# Redesigning a minibinder against a DUF3168 domain-containing protein

The target is a DUF3168 domain-containing protein from Candidatus Omnitrophota.

Target sequence: MTVRESILENVKTTLEAISIANGYHNDIASVQRWRQSGNSLVLIPCIVINAGPEEKEPVPNPFTTCKFTVYLDVWTRQAQDDPQPTDALLNSLLGDIEKSLMVDYTRGGFAKDTNIKSNVLFETLEGQPQAGIIIELEIFYQHKQNDPEISG

Starting binder: SEEEEKKKRRKRIRRIAKKFLEILRKNKKGSLTDEQREEFKEFLEELRENKIFEESFIDLLLKALSKPNKPLTSFENHLIIALLEFIILAYSN

Predicted complex (target, then binder):
């Protein structure tokens, strides 16, 4: 298993732990890695994890330093009888996601750092009302120059 | 009727969204030709005119598509893909 793969699984399990029972403000119903072919987003709120581009640079002591971009697509739906503004709901979800990811910014020891770089909030206004957040992460890690399965 | 016109518009918008999603997925870097780029900007204006999405999100995408001599960043491409996926789901039966 590559260090990159271990990082992605850590992100998944970290986000899956977001619940009111664990001291957060929201329950995340499902977390998926890359949108699976033929699957619908049935369980809301949902987070889809997408691998983005990765930049690598060799460093001394034969390692490679990697800046790994990861996108999180957060999807939710506001209940018809919920009087709070939609942006308040989205900000609450964003806060839980950011807090969860920063509990262990080392991704279980596979990474050196997790940077929550940016986010964009959006809302559909027609059809079935849905709202979402797109989050850009940068995860910094190292592996042996010629072996991406060995952490540096 | 007004309801029939809304149904026709939704079907067309969903079809256009599926077309662009397919184009972007075939091109691994999410590139659009200049012609497709202009067609997509017209699509975004239609979404704004019909109030399908909150305007600030559409404006962000329109600004990204209007940058002279600059390809879309990986994040901007991802935002477009996310928009298209949400449209397809929002207009599903």
């Amino acid at each position: 298993m590559t260090v990159r793969e271990s990082i992605l699984e850590n992100v998944k399990t970290t986000l899956e732990a977001i619940s009111i029972a664990n001291g957060y403000h929201n329950d995340i119903a499902s977390v998926q890695r890359w949108r699976q072919s033929g699957n619908s987003l049935v369980l809301i709120p949902c987070i889809v994890i997408n691998a983005g581009p990765e930049e690598k640079e060799p460093v001394p002591n034969p390692f490679t330093t990697c800046k790994f971009t990861v996108y999180l697509d957060v999807w939710t739906r506001q209940a018809q009888d919920d009087p709070q503004p939609t942006d308040a709901l989205l900000n609450s979800l964003l806060g839980d996601i950011e807090k969860s990811l920063m509990v262990d910014y080392t991704r279980g020891g596979f990474a050196k750092d997790t940077n929550i770089k940016s986010n964009v909030l959006f809302e559909t206004l027609e059809g079935q009302p849905q709202a979402g957040i797109i989050i850009e992460l940068e995860i910094f890690y190292q592996h042996k120059q010629n072996d991406p399965e060995i952490s540096g | 009727s007004e309801e029939e016109e809304k149904k026709k518009r939704r079907k067309r918008i969903r079809r256009i969204a599926k077309k662009f999603l397919e184009i972007l997925r075939k091109n691994k870097k999410g590139s659009l030709t200049d012609e497709q780029r202009e067609e997509f900007k017209e699509f975004l204006e239609e979404l704004r005119e019909n109030k399908i999405f909150e305007e600030s999100f559409i404006d962000l995408l329109l600004k990204a598509l209007s940058k002279p001599n600059k390809p879309l960043t990986s994040f901007e491409n991802h935002l477009i893909i996310a928009l298209l996926e949400f449209i397809i789901l929002a207009y599903s039966n």

Every structure and every shift in binding described here is a prediction, not a measurement.

## E54L and F75W

Predicted binding by the E54L/F75W variant resembles that of the incumbent, the best design so far, so the starting binder stays. On the binder's fourth helix, tryptophan keeps phenylalanine's contacts with target Y71, V120, I134 and E136 and extends to S118, N119 and I135. In a binder loop, L54 preserves the backbone hydrogen bond to target E123. The extra contact brings no evident gain in this pairing.

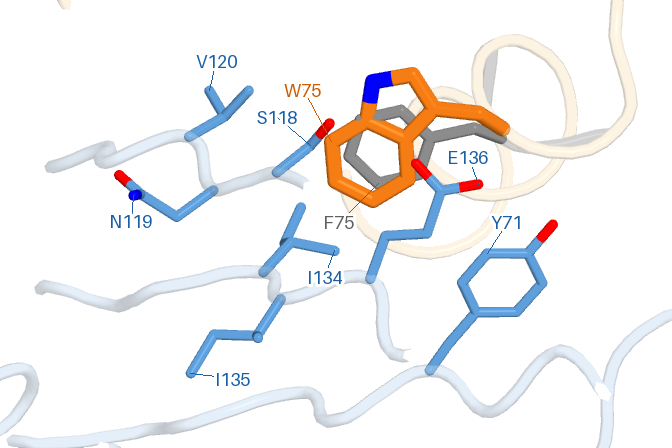
F75W against target Y71, S118, V120 and I134, with the old side chain gray, the new one orange and target residues blue. Throughout, dashed lines are the polar contacts of just the one model drawn; some don't hold up in repeat predictions, and the text doesn't count them.

## F75W and A90L

The binder with F75W and A90L is predicted to outbind the incumbent, and both changes carry forward. The tryptophan again spreads across the target's strands, while binder F57 gains contact with target I134. Near the end of helix 4, L90 only grazes target T124 and Q130, so its contacts do little to explain why this pairing fares better.

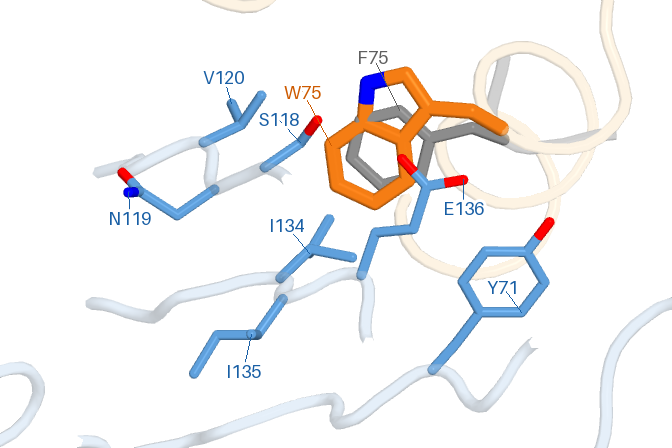
F75W beside target Y71, S118, N119, I134 and E136.

## F53I, E54D and S74P

With F53I, E54D and S74P, the prediction is an improvement, and this variant becomes the incumbent. In the loop, I53 gives up phenylalanine's packing on target F122 and T124, but D54 rests against F122 and adds a hydrogen bond to the backbone of E123. P74 loses serine's side-chain bond to target Y71 while keeping the backbone bond and its contact with target P53. Proline may steady the start of helix 4, though no change is tested alone.

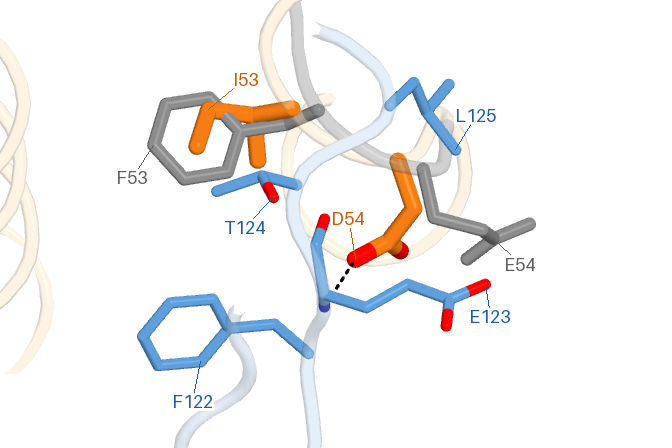
E54D and F53I along target F122, E123, T124 and L125.

## R10I, D54E and A82S

Modelled binding by the R10I/D54E/A82S variant trails the incumbent's. R10I removes a salt bridge from helix 1 to target E126. The longer E54 loses aspartate's extra bond to the E123 backbone and its contact with target F122. S82, in helix 4, gains a hydrogen bond to target D73, which apparently cannot compensate.

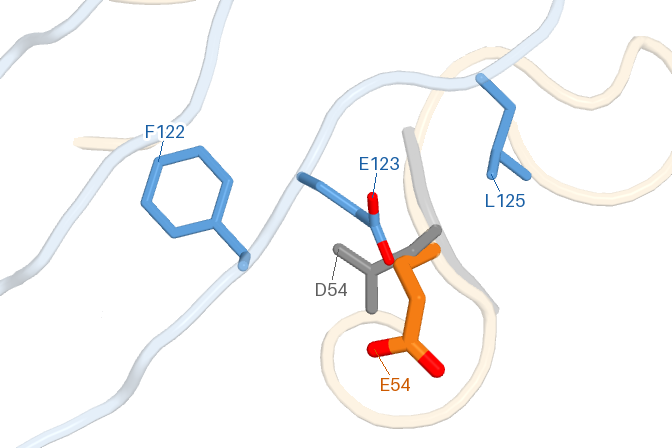
D54E near target F122, E123 and L125.

## R10E, F57N and F86Y

The binder carrying R10E, F57N and F86Y is expected to underperform the incumbent. R10E breaks the salt bridge to target E126. In helix 3, N57 trades packing on target V120 for backbone hydrogen bonds to L121 and E123. In helix 4, Y86 bonds to the target's Q130 backbone but leaves F122. Polar groups may be a poor substitute for plain rings on this greasy patch.

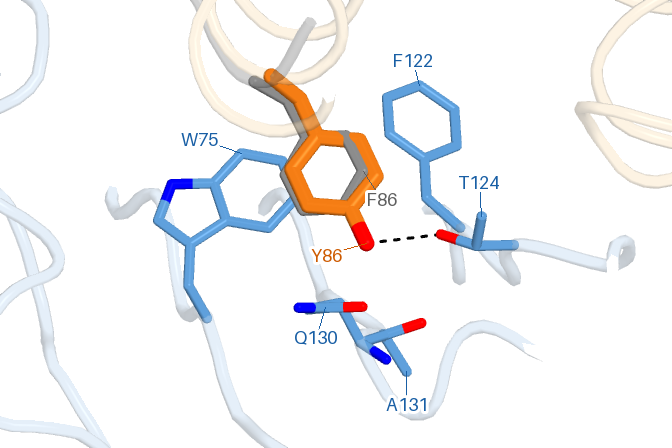
F86Y among target W75, F122, T124 and Q130.

## D54A, F57V and L89R

For D54A, F57V and L89R, the computed result is little different from the incumbent, which stays. A54 keeps only the backbone bond to target E123, V57 holds F122 but loses V120, and R89 slips off target L41. Binder I53, A82 and L83 now pack on F122, perhaps offsetting those losses.

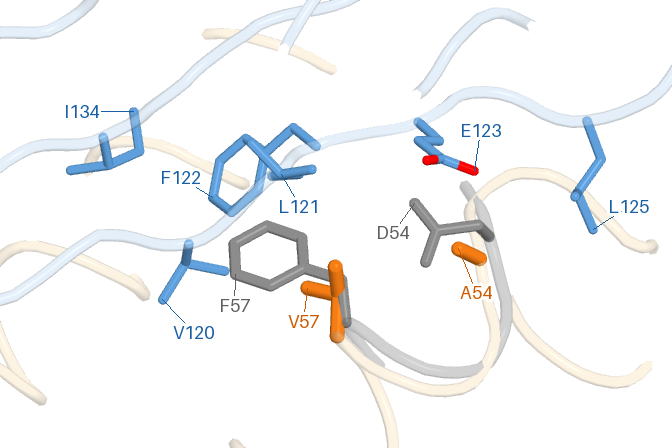
D54A and F57V beside target V120, F122 and E123.

## I52V, E85D and L89N

Predicted binding by the I52V/E85D/L89N variant is on a par with the incumbent's, and nothing is kept. In the loop, V52 retains the backbone bond to target L125. In helix 4, D85 preserves the salt bridge to target R35, and N89 stays against target L41, adding a bond to its backbone. The main interactions survive, which fits the outcome.

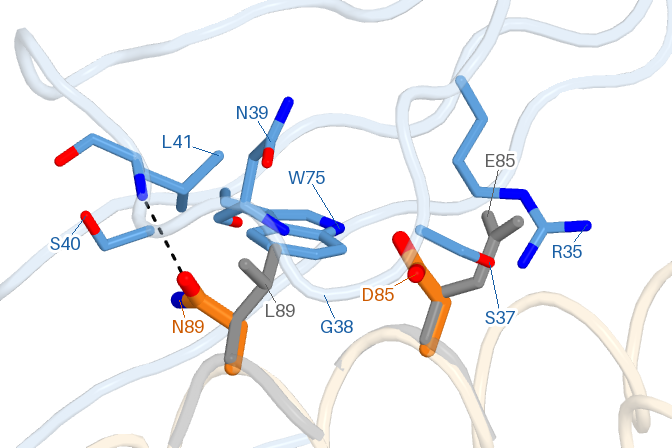
L89N and E85D near target R35, L41 and W75.

## K63N and E85G

The binder with K63N and E85G matches the incumbent in predicted binding and does not replace it. Position 63, in helix 3, makes no lasting target contact either way. Glycine at 85 gives up the salt bridge to target R35, but also removes a negative charge close to target D73. The attraction and repulsion may roughly cancel.

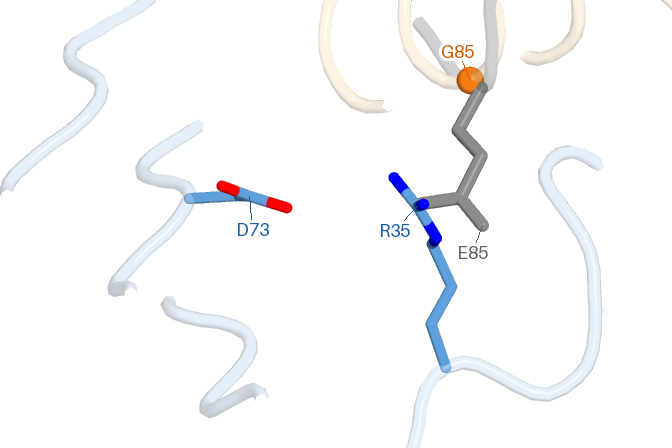
E85G facing target R35 and D73.

## W75L, E85Q and L90V

With W75L, E85Q and L90V, the model shows a regression from the incumbent. Leucine at binder position 75 still reaches target Y71 and E136 but loses S118, N119, I134 and I135. Q85 loses touch with target R35, and the shorter V90 no longer packs on target T124 and Q130. Since glycine was tolerated at 85, the lost packing is the likelier cause.

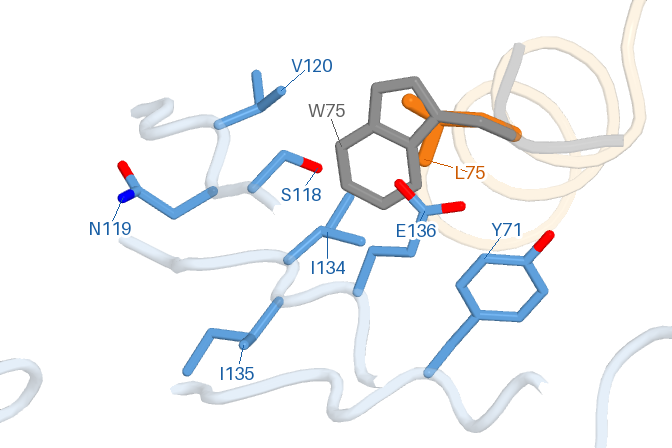
W75L against target Y71, S118, I134 and E136.

## W75L, E85Q and Y91M

Computed binding by the W75L/E85Q/Y91M variant falls short of the incumbent's. L75 again covers only target Y71 and E136, Q85 touches target R35 without a salt bridge, and M91 loses tyrosine's hydrogen bond to target E126. A second setback with leucine suggests that position 75 needs a broad ring, although E85Q accompanies it both times.

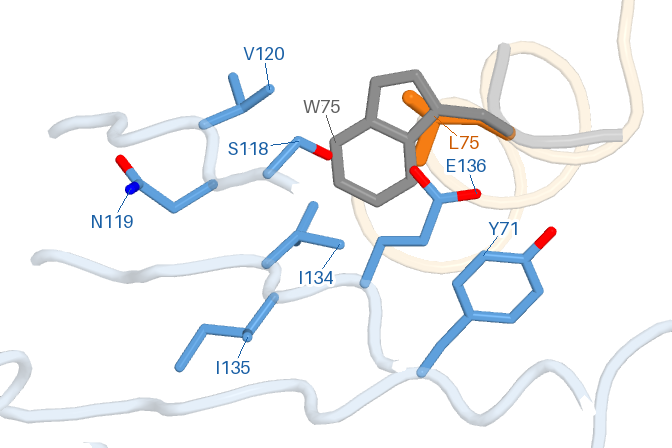
W75L with target Y71, N119, I135 and E136.

## L79F, E85P and L90M

The binder with L79F, E85P and L90M is predicted to underperform the incumbent badly. F79 keeps target I134 but loses V120, P85 forfeits the salt bridge to target R35, and M90 packs much as leucine did. Farther away, binder I52 and D54 lose their backbone pairing with target L125 and E123. A proline inside helix 4 could distort it and shift the loop, though the bulkier F79 might also contribute.

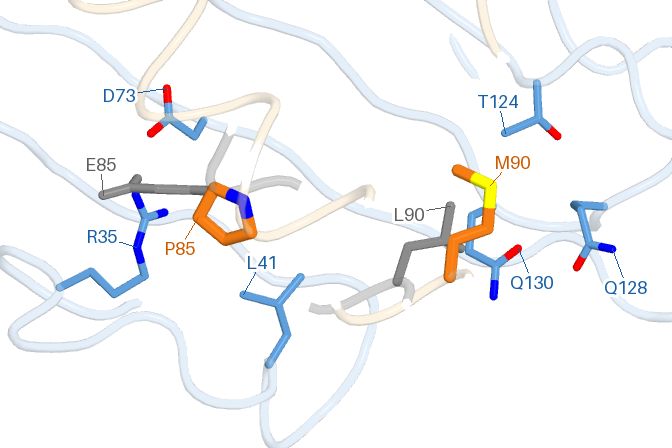
L90M and E85P near target R35, D73, T124 and Q130.

## H78W and F86S

For H78W and F86S, the prediction is a steep regression from the incumbent. In helix 4, W78 keeps histidine's contacts with target N50 and Y71 and its hydrogen bond to D73. The small S86 still touches target W75 and F122 but loses T124 and Q130. Removing that ring probably leaves a gap, although crowding by W78 cannot be excluded.

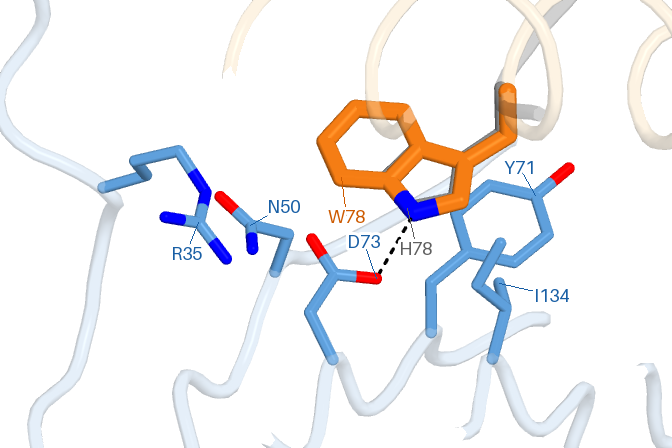
H78W beside target N50, Y71 and D73.

## F20L, L79K and L89F

Predicted binding by the F20L/L79K/L89F variant surpasses the incumbent's, and all three changes carry forward. F89 moves from target L41 onto I44 and the target's W75, a natural partner for an aromatic ring. K79 packs on target V120 and I134 as leucine did, presumably through its hydrocarbon stem. Position 20, in helix 1, stays clear of the target. F89 is the most visible gain but is not tested alone, and the improvement comes despite binder R10 losing its salt bridge to E126.

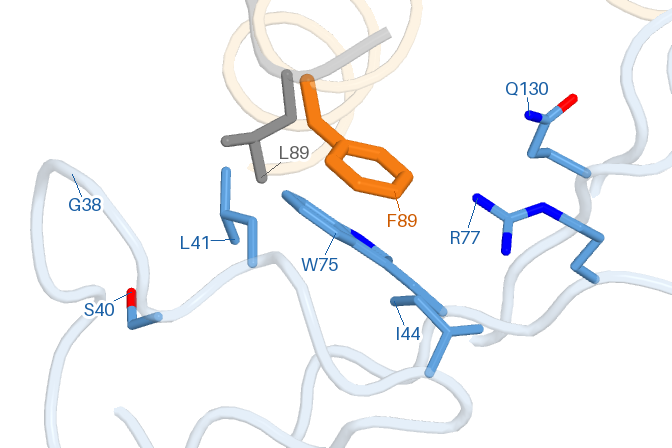
L89F among target L41, I44 and W75.

## I53R and D54H

The binder with I53R and D54H is expected to bind far more weakly than the incumbent. R53 loses isoleucine's packing on target T124. H54 touches target F122 and E123 and still bonds to the E123 backbone, but the backbone-to-backbone pairing is gone, as is that between binder I52 and target L125. These bulky polar side chains seem to pry the loop from the strand's edge.

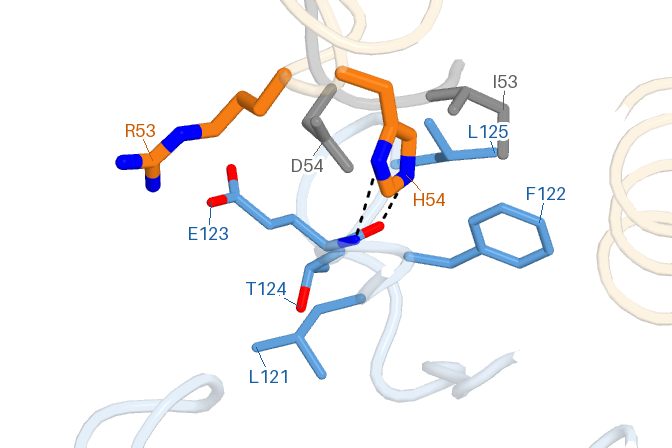
D54H and I53R along target F122, E123, T124 and L125.

## W75N, H78L and A82Y

With W75N, H78L and A82Y, the computed outcome is a severe regression from the incumbent. No reliable bound structure emerges, so the new contacts are unknown. The changes remove the binder's broad tryptophan, eliminate the side chain that bonds to target D73, and put a large ring where alanine sat against target I134. Any of these could unseat helix 4.

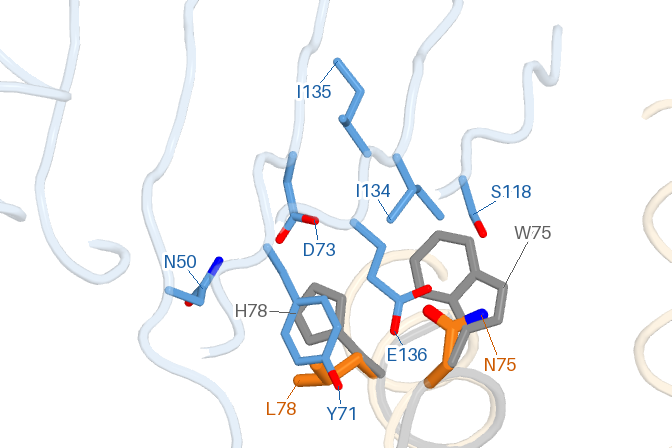
W75N and H78L, laid onto the earlier design's pose, near target N50, Y71, D73 and I134.

## A82H, F86I and L90I

Modelled binding by the A82H/F86I/L90I variant lags far behind the incumbent's. H82 reaches beyond target I134 to D73, W75 and F122, while I86 loses target T124, Q130 and A131. I90 keeps leucine's contacts and adds target Q128. Histidine may be too large for alanine's space, and losing the ring at 86 again coincides with a large drop.

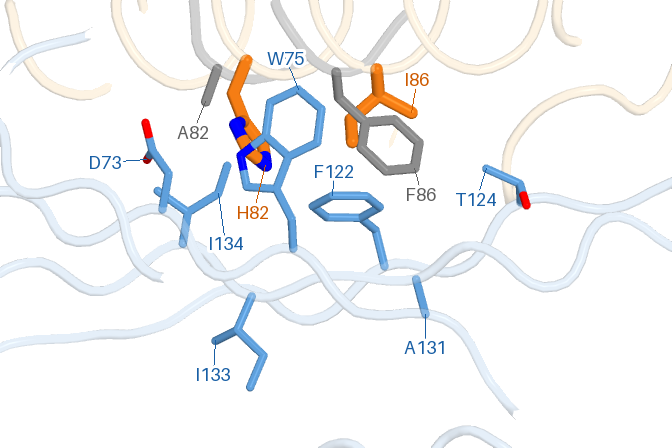
F86I and A82H among target D73, W75, F122 and I134.

## What the predictions favor

The best design carries F20L, F53I, E54D, S74P, F75W, L79K, L89F and A90L. It is predicted to bind far better than the starting binder, with a confidently modelled interface.

Final binder: SEEEEKKKRRKRIRRIAKKLLEILRKNKKGSLTDEQREEFKEFLEELRENKIIDESFIDLLLKALSKPNKPLTPWENHKIIALLEFIIFLYSN

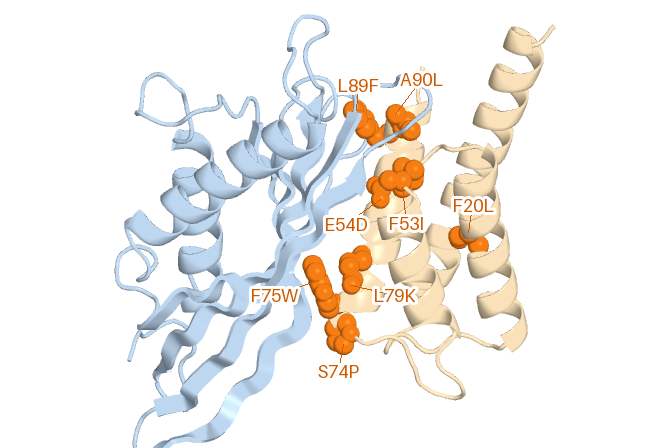
The final complex, with the target pale blue, the binder pale orange and side chains that differ from the start as orange spheres.

Because the changes come in groups, the lessons for single positions are inferences. The predictions favor a binder that lays helix 4 across the target's strands. That helix does best with tryptophan at 75 over target Y71 and I134, histidine at 78 bonding to target D73, and phenylalanines at 86 and 89 against the target's W75. Proline suits position 74, a small alanine suits 82, and leucine or lysine at 79 covers target V120 and I134.

Alongside it, binder residues 52 to 54 should keep their backbone pairing with target L125 and E123, with a nonpolar residue at 53. Aspartate adds a bond at 54, though other side chains are tolerated. A hydrophobic residue at 57 covers target F122, while the salt bridges from binder 10 and 85 look dispensable.

The predictions disfavor shrinking the rings at 75 or 86, crowding 82, placing proline inside helix 4, and putting bulky polar residues together at 53 and 54.